# Interface substitutions in a minibinder against a MerR family regulator

The target was a MerR family DNA-binding transcriptional regulator from Hyphomicrobiales.

Target sequence: MNFTSAGFDPAGGGVSDSGSENLTRIGDMAREFGVTLRALRFYEDKGLIQPIRHGATRLYRTSDRKRLDFVLLGRRVGFSLREIKQMIDLHDPEGSNIRQLKVMLDKSERQRGRLEKQREELAQALADLDGLIEKVQGQLAARA

Starting binder sequence: PMLIIAIILSKSKDLLSDDDYQEFDILLSEFLKNPEEAEKNFKELMKLLKKHPKVEKIFFKEYNQYLKRNQ

All structures and binding effects described here were predicted by computation, and none was measured experimentally.

## The second helix and the N-terminus of the binder

The first design combined Asp18→Asn with Glu30→Leu in the binder's second helix, and computed binding fell sharply. In the parent sequence, Asp18 only grazed target Thr36, whereas Glu30 lay against target Leu81 and hydrogen-bonded to its backbone. The variant could not be placed reliably on the target. A leucine side chain cannot form that bond, which may have mattered, although neither substitution was tested alone.

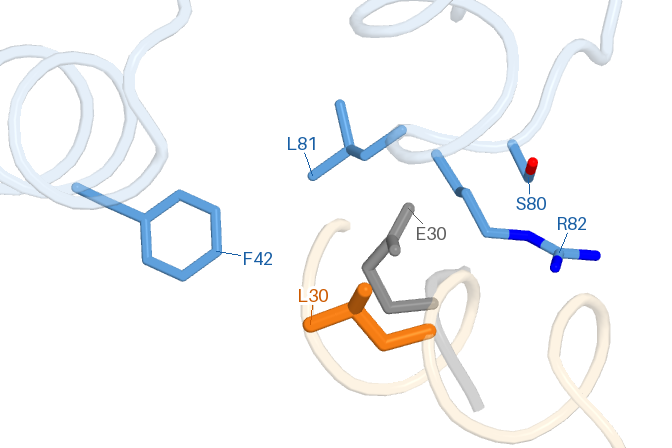
Glu30→Leu, with the old side chain in gray, the new one in orange, and target Phe42, Ser80, Leu81 and Arg82 in blue. The close-ups each come from a single predicted structure, whose polar contacts are dashed; only those that persist from model to model count as bonds in the text.

Pairing Asp19→Tyr with Glu30→Leu was also strongly disfavored by the calculation. Binder Asp19 had rested against target Thr36 and Arg38, hydrogen-bonding to the former and, through its backbone, to the latter. No dependable complex emerged. A bulky, neutral ring may have suited this polar site poorly, but the change at position 30 could equally have been responsible.

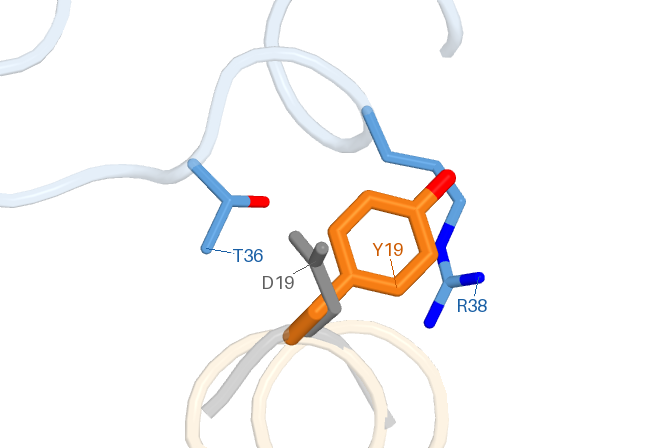
Asp19→Tyr beside target Thr36 and Arg38, with the variant superimposed on the parent's pose.

With Gln22→Glu and Asp25→Ala, computed binding went down steeply. Binder Gln22 had hydrogen-bonded to the backbone of target Gly34 and Thr36, while Asp25, a helical turn further along, formed a salt bridge with target Arg75. Glutamate lacks the amide's hydrogen-bond donor and alanine has no charge, so either loss might explain why the binding mode became uncertain.

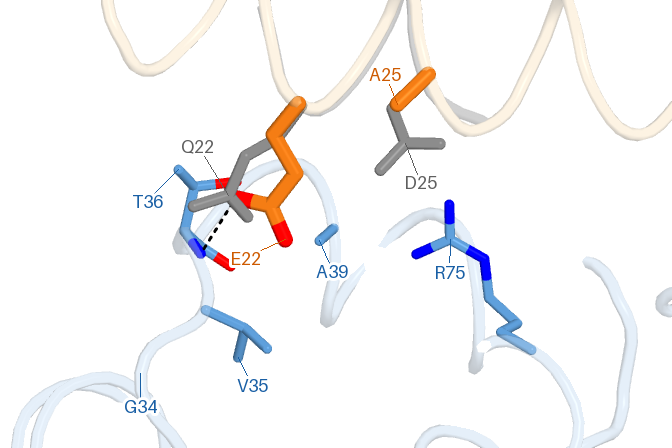
Gln22→Glu and Asp25→Ala, shown with target Gly34, Val35, Thr36, Ala39 and Arg75.

The single substitution Met2→Leu, in the binder's first helix, was heavily disfavored. Methionine had nestled against target Val77, Gly78 and Leu115, and the leucine variant gave no credible arrangement of the two chains. Hydrophobicity alone was apparently insufficient here, perhaps because branched leucine could not follow the path of the flexible methionine.

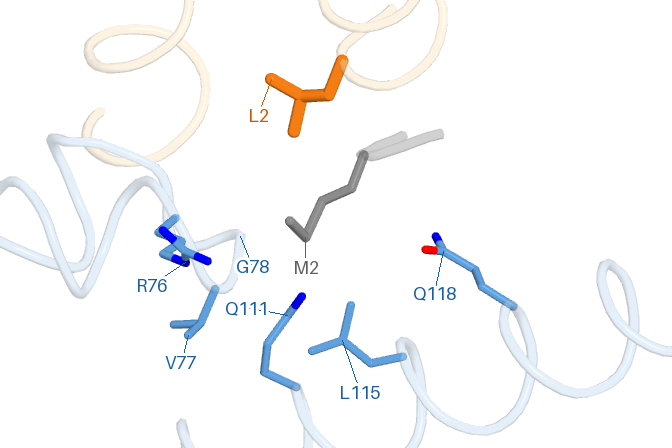
Met2→Leu overlaid on the parent's pose, near target Val77, Gly78, Leu115 and Gln118.

A design carrying Met2→Tyr and Asp19→Tyr likewise produced a large drop in computed binding. Aromatic rings replaced both the methionine beside target Leu115 and the small acid beside target Thr36 and Arg38. Crowding at either site was plausible, but there was no trustworthy model in which to check it.

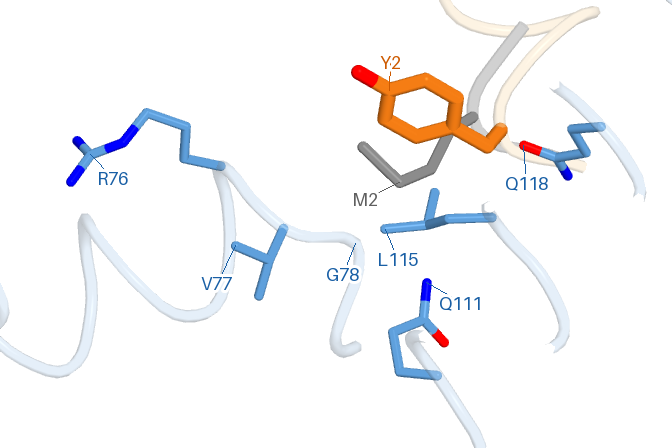
Met2→Tyr among target Arg76, Val77, Gly78, Gln111, Leu115 and Gln118.

## Around target Arg75

The calculation strongly disfavored Ile26→Arg together with Asn34→Glu. Binder Ile26, midway along the second helix, had packed against target Phe42, Tyr43 and Arg75, and the loop residue Asn34 against target Arg82. The variant's position was unresolved. Arginine would presumably have brought positive charge onto an aromatic patch already bordered by Arg75, though its effect could not be separated from that of the loop substitution.

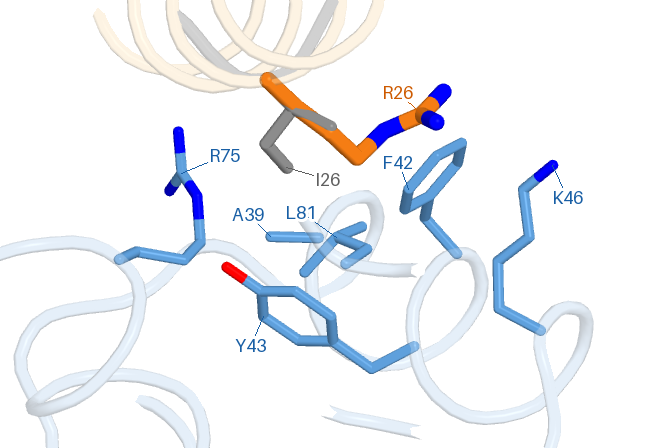
Ile26→Arg, laid onto the parent's pose, with target Phe42, Tyr43, Lys46 and Arg75.

Computed binding also fell far when Asp25→Leu was combined with Lys33→Asn. Both original binder residues had engaged target Arg75: Asp25 through a salt bridge and a backbone hydrogen bond, and Lys33 by bonding to the arginine's backbone while lying across target Gly78 and Ser80. No reliable complex was obtained. As with alanine at position 25, removal of the acid was a possible but unisolated cause.

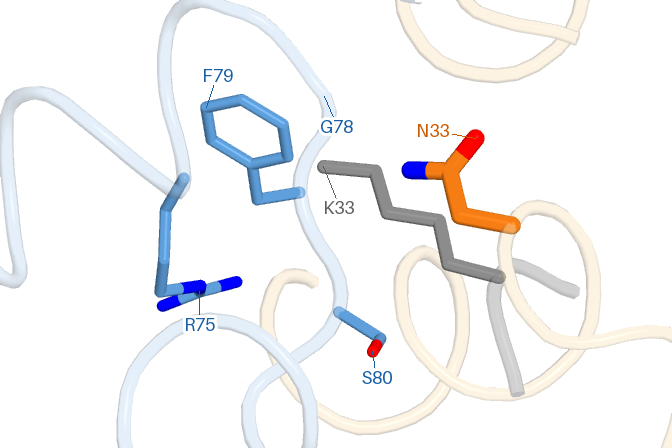
Lys33→Asn next to target Arg75, Gly78, Phe79 and Ser80.

Met2→Asn with Asp25→Glu was disfavored, though less severely. Binder Glu25 kept the salt bridge to target Arg75 but not the backbone hydrogen bond, and Asn2 exchanged methionine's packing for a hydrogen bond to target Gln118. Binder Lys33 also lost its hold on target Arg75, Gly78 and Ser80. The new polar contact seemingly did not repay these losses.

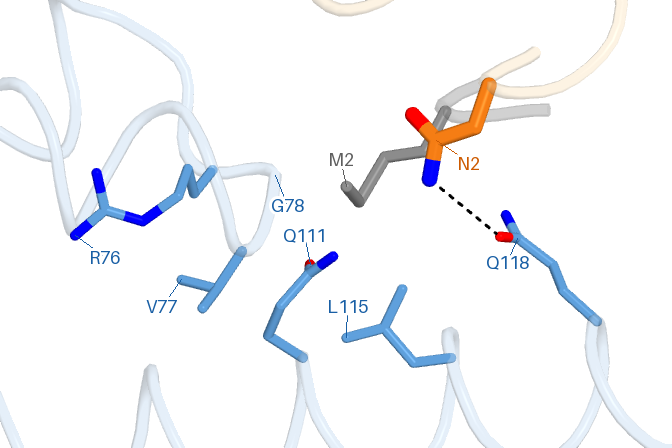
Met2→Asn with target Val77, Gly78, Leu115 and Gln118.

## The target backbone at Gly34, Thr36 and Leu81

Gln22→Leu, made alone in the still unchanged parent sequence, lowered computed binding greatly. The binder's glutamine had both packed against target Val35 and Thr36 and bonded to the nearby backbone. Leucine offers similar bulk without the polar group, so the lack of a convincing complex suggested that the amide was important.

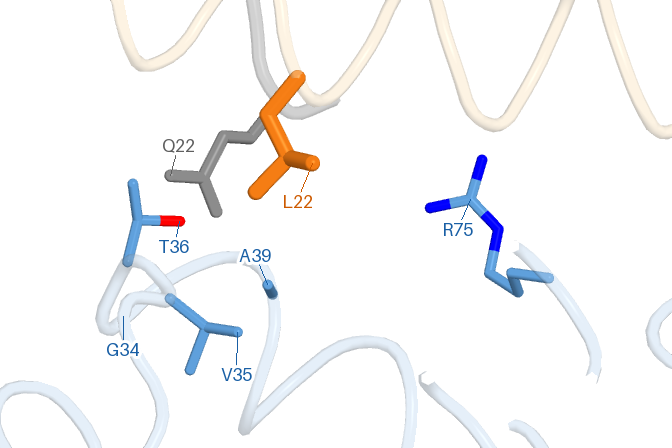
Gln22→Leu beside target Gly34, Val35, Thr36 and Ala39.

Gln22→Phe was strongly disfavored as well. A larger nonpolar surface did not make up for the bonds to target Gly34 and Thr36, and the binder again had no well-defined placement. Glutamate, leucine and phenylalanine all lack a side-chain donor, consistent with a need for one at this position.

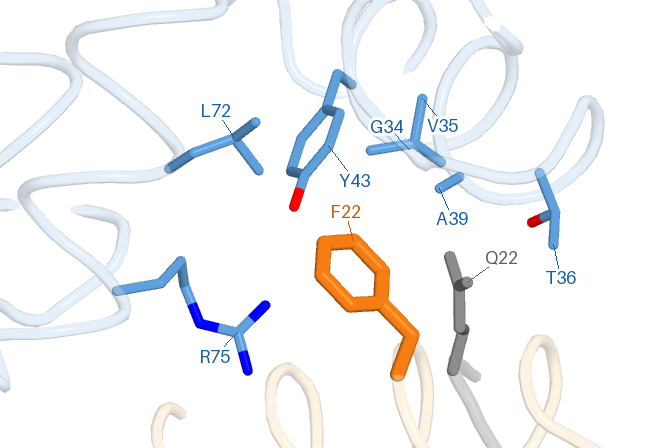
Gln22→Phe with target Gly34, Val35, Thr36, Tyr43, Leu72 and Arg75.

With Glu30→Phe, computed binding went down. The ring made broader contact than glutamate had, reaching target Arg75, Ser80, Leu81 and Ile84, but gave up the hydrogen bond to the Leu81 backbone. Elsewhere, binder Glu37 gained packing against target Arg82, while binder Met2 left Val77, Gln22 lost its bond to Gly34, and Asp25 lost its backbone bond to Arg75. The added packing appeared to come at the expense of polar contacts across the interface.

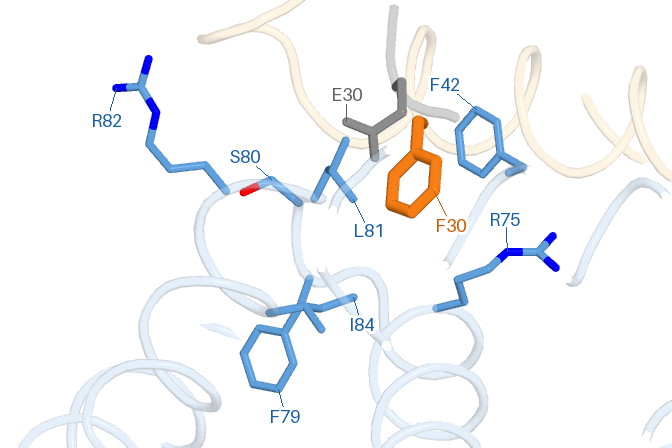
Glu30→Phe among target Phe42, Arg75, Ser80, Leu81 and Ile84.

## Around target Arg38 and the Gly78–Arg82 segment

The calculation disfavored Asp19→Ala. The binder's alanine only brushed target Thr36 and Arg38, where aspartate had packed and hydrogen-bonded, and binder Asn34 lost contact with target Arg82. A methyl group was probably too short and too nonpolar to engage this site.

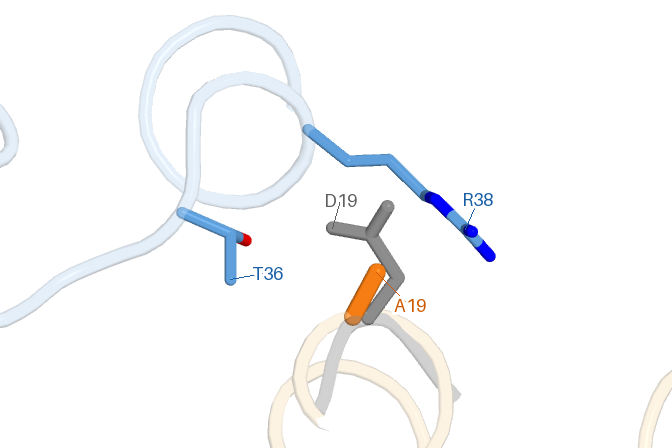
Asp19→Ala opposite target Thr36 and Arg38.

Glu23→Lys combined with Asn34→Ile sent computed binding sharply down. Binder Glu23 had formed a salt bridge with target Arg38, and Asn34 had touched target Arg82. Charge reversal may have turned attraction to Arg38 into repulsion, but the complex could not be modelled with confidence and the loop substitution may have contributed.

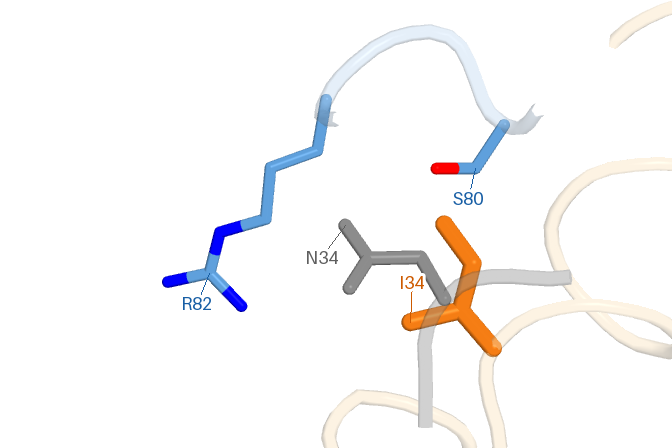
Asn34→Ile near target Ser80 and Arg82.

Asp20→Glu was disfavored by the calculation. The binder's aspartate had made a salt bridge to target Arg38, whereas glutamate found no stable partner, and binder Ile26 no longer touched target Arg75. Because the charge was unchanged, the extra methylene had probably carried the carboxylate out of position.

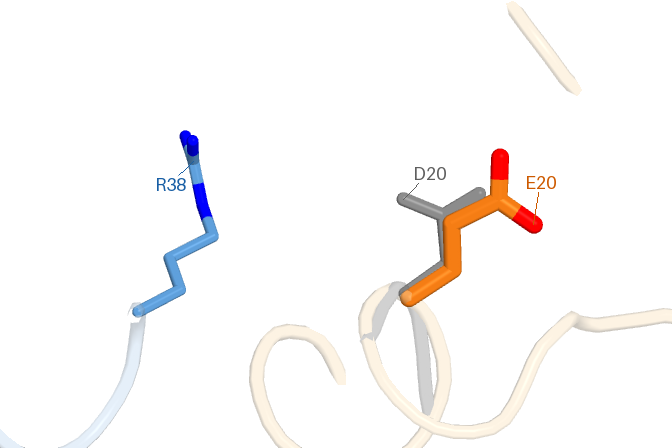
Asp20→Glu with target Arg38.

With Asp19→Glu and Lys33→Ile, computed binding went up, and this design became the parent sequence. Binder Glu19 stayed against target Thr36 and Arg38, trading aspartate's hydrogen bonds for a salt bridge to Arg38. Ile33 preserved the packing on target Gly78 and Ser80 without lysine's bond to the Arg75 backbone, and binder Asn34 and Glu37 lost their contacts with target Arg82. The gain may have come from the longer acid's reach, from removing a positive charge near an arginine-rich surface, or from both.

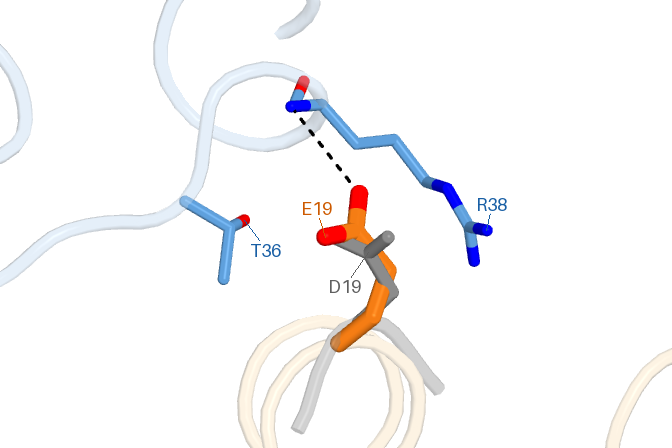
Asp19→Glu alongside target Thr36 and Arg38.

Asp18→Glu, added to this new parent sequence, was favored by the calculation and retained. Both acids made only glancing contact with target Thr36, so the contacts at binder position 18 did not explain the improvement.

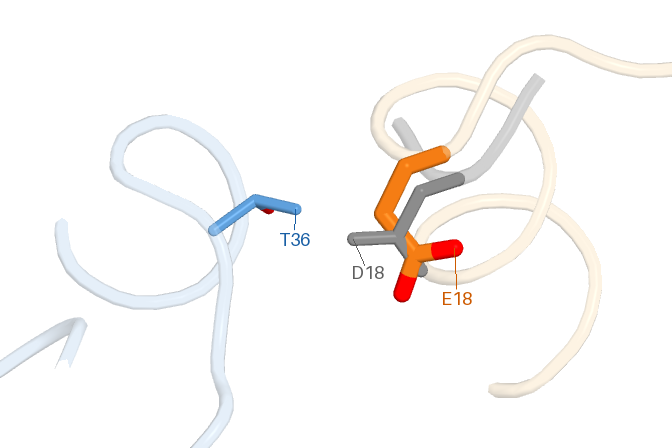
Asp18→Glu near target Thr36.

## The interface as a whole

The best design carried Asp18→Glu, Asp19→Glu and Lys33→Ile, and its computed binding was far above that of the starting binder.

Final binder sequence: PMLIIAIILSKSKDLLSEEDYQEFDILLSEFLINPEEAEKNFKELMKLLKKHPKVEKIFFKEYNQYLKRNQ

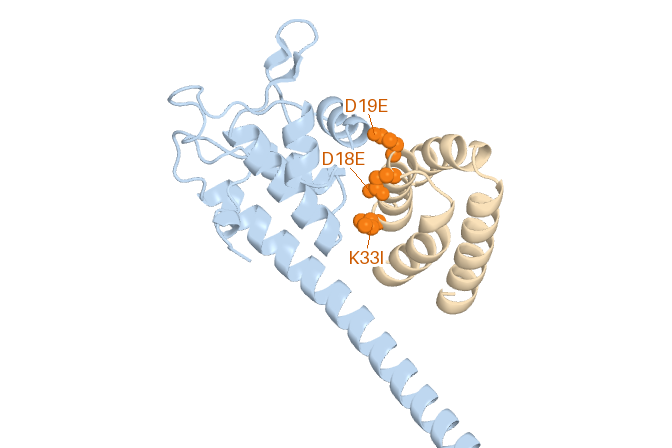
The whole final complex, with the target in pale blue, the binder in pale orange, and the side chains from Asp18→Glu, Asp19→Glu and Lys33→Ile as orange spheres.

In this confidently predicted complex, the binder's second helix carried most of the interface. Binder Glu19 held both a hydrogen bond to target Thr36 and its salt bridge to Arg38, and binder Glu37 again paired with target Arg82.

Overall, the predictions favored an acidic binder face matched to the target's arginines: Glu19, Asp20 and Glu23 around Arg38, and Asp25 at Arg75. Length mattered alongside charge, with aspartate preferred at position 20 and glutamate at the peripheral position 18. They also favored polar side chains able to bond to the target backbone, namely Gln22 at Gly34 and Thr36, and Glu30 at Leu81. Nonpolar packing came from binder Ile26 on target Phe42 and Tyr43, Met2 on Gly78, Leu115 and Gln118, and Ile33 on Gly78 and Ser80.

The single substitutions argued against hydrophobic residues at binder positions 22 and 30, alanine at 19 and leucine at 2. Positive charge at 23 or 26, loss of the acid at 25, and tyrosine at 2 or 19 also appeared in disfavored designs, although that predicted evidence came only from paired substitutions.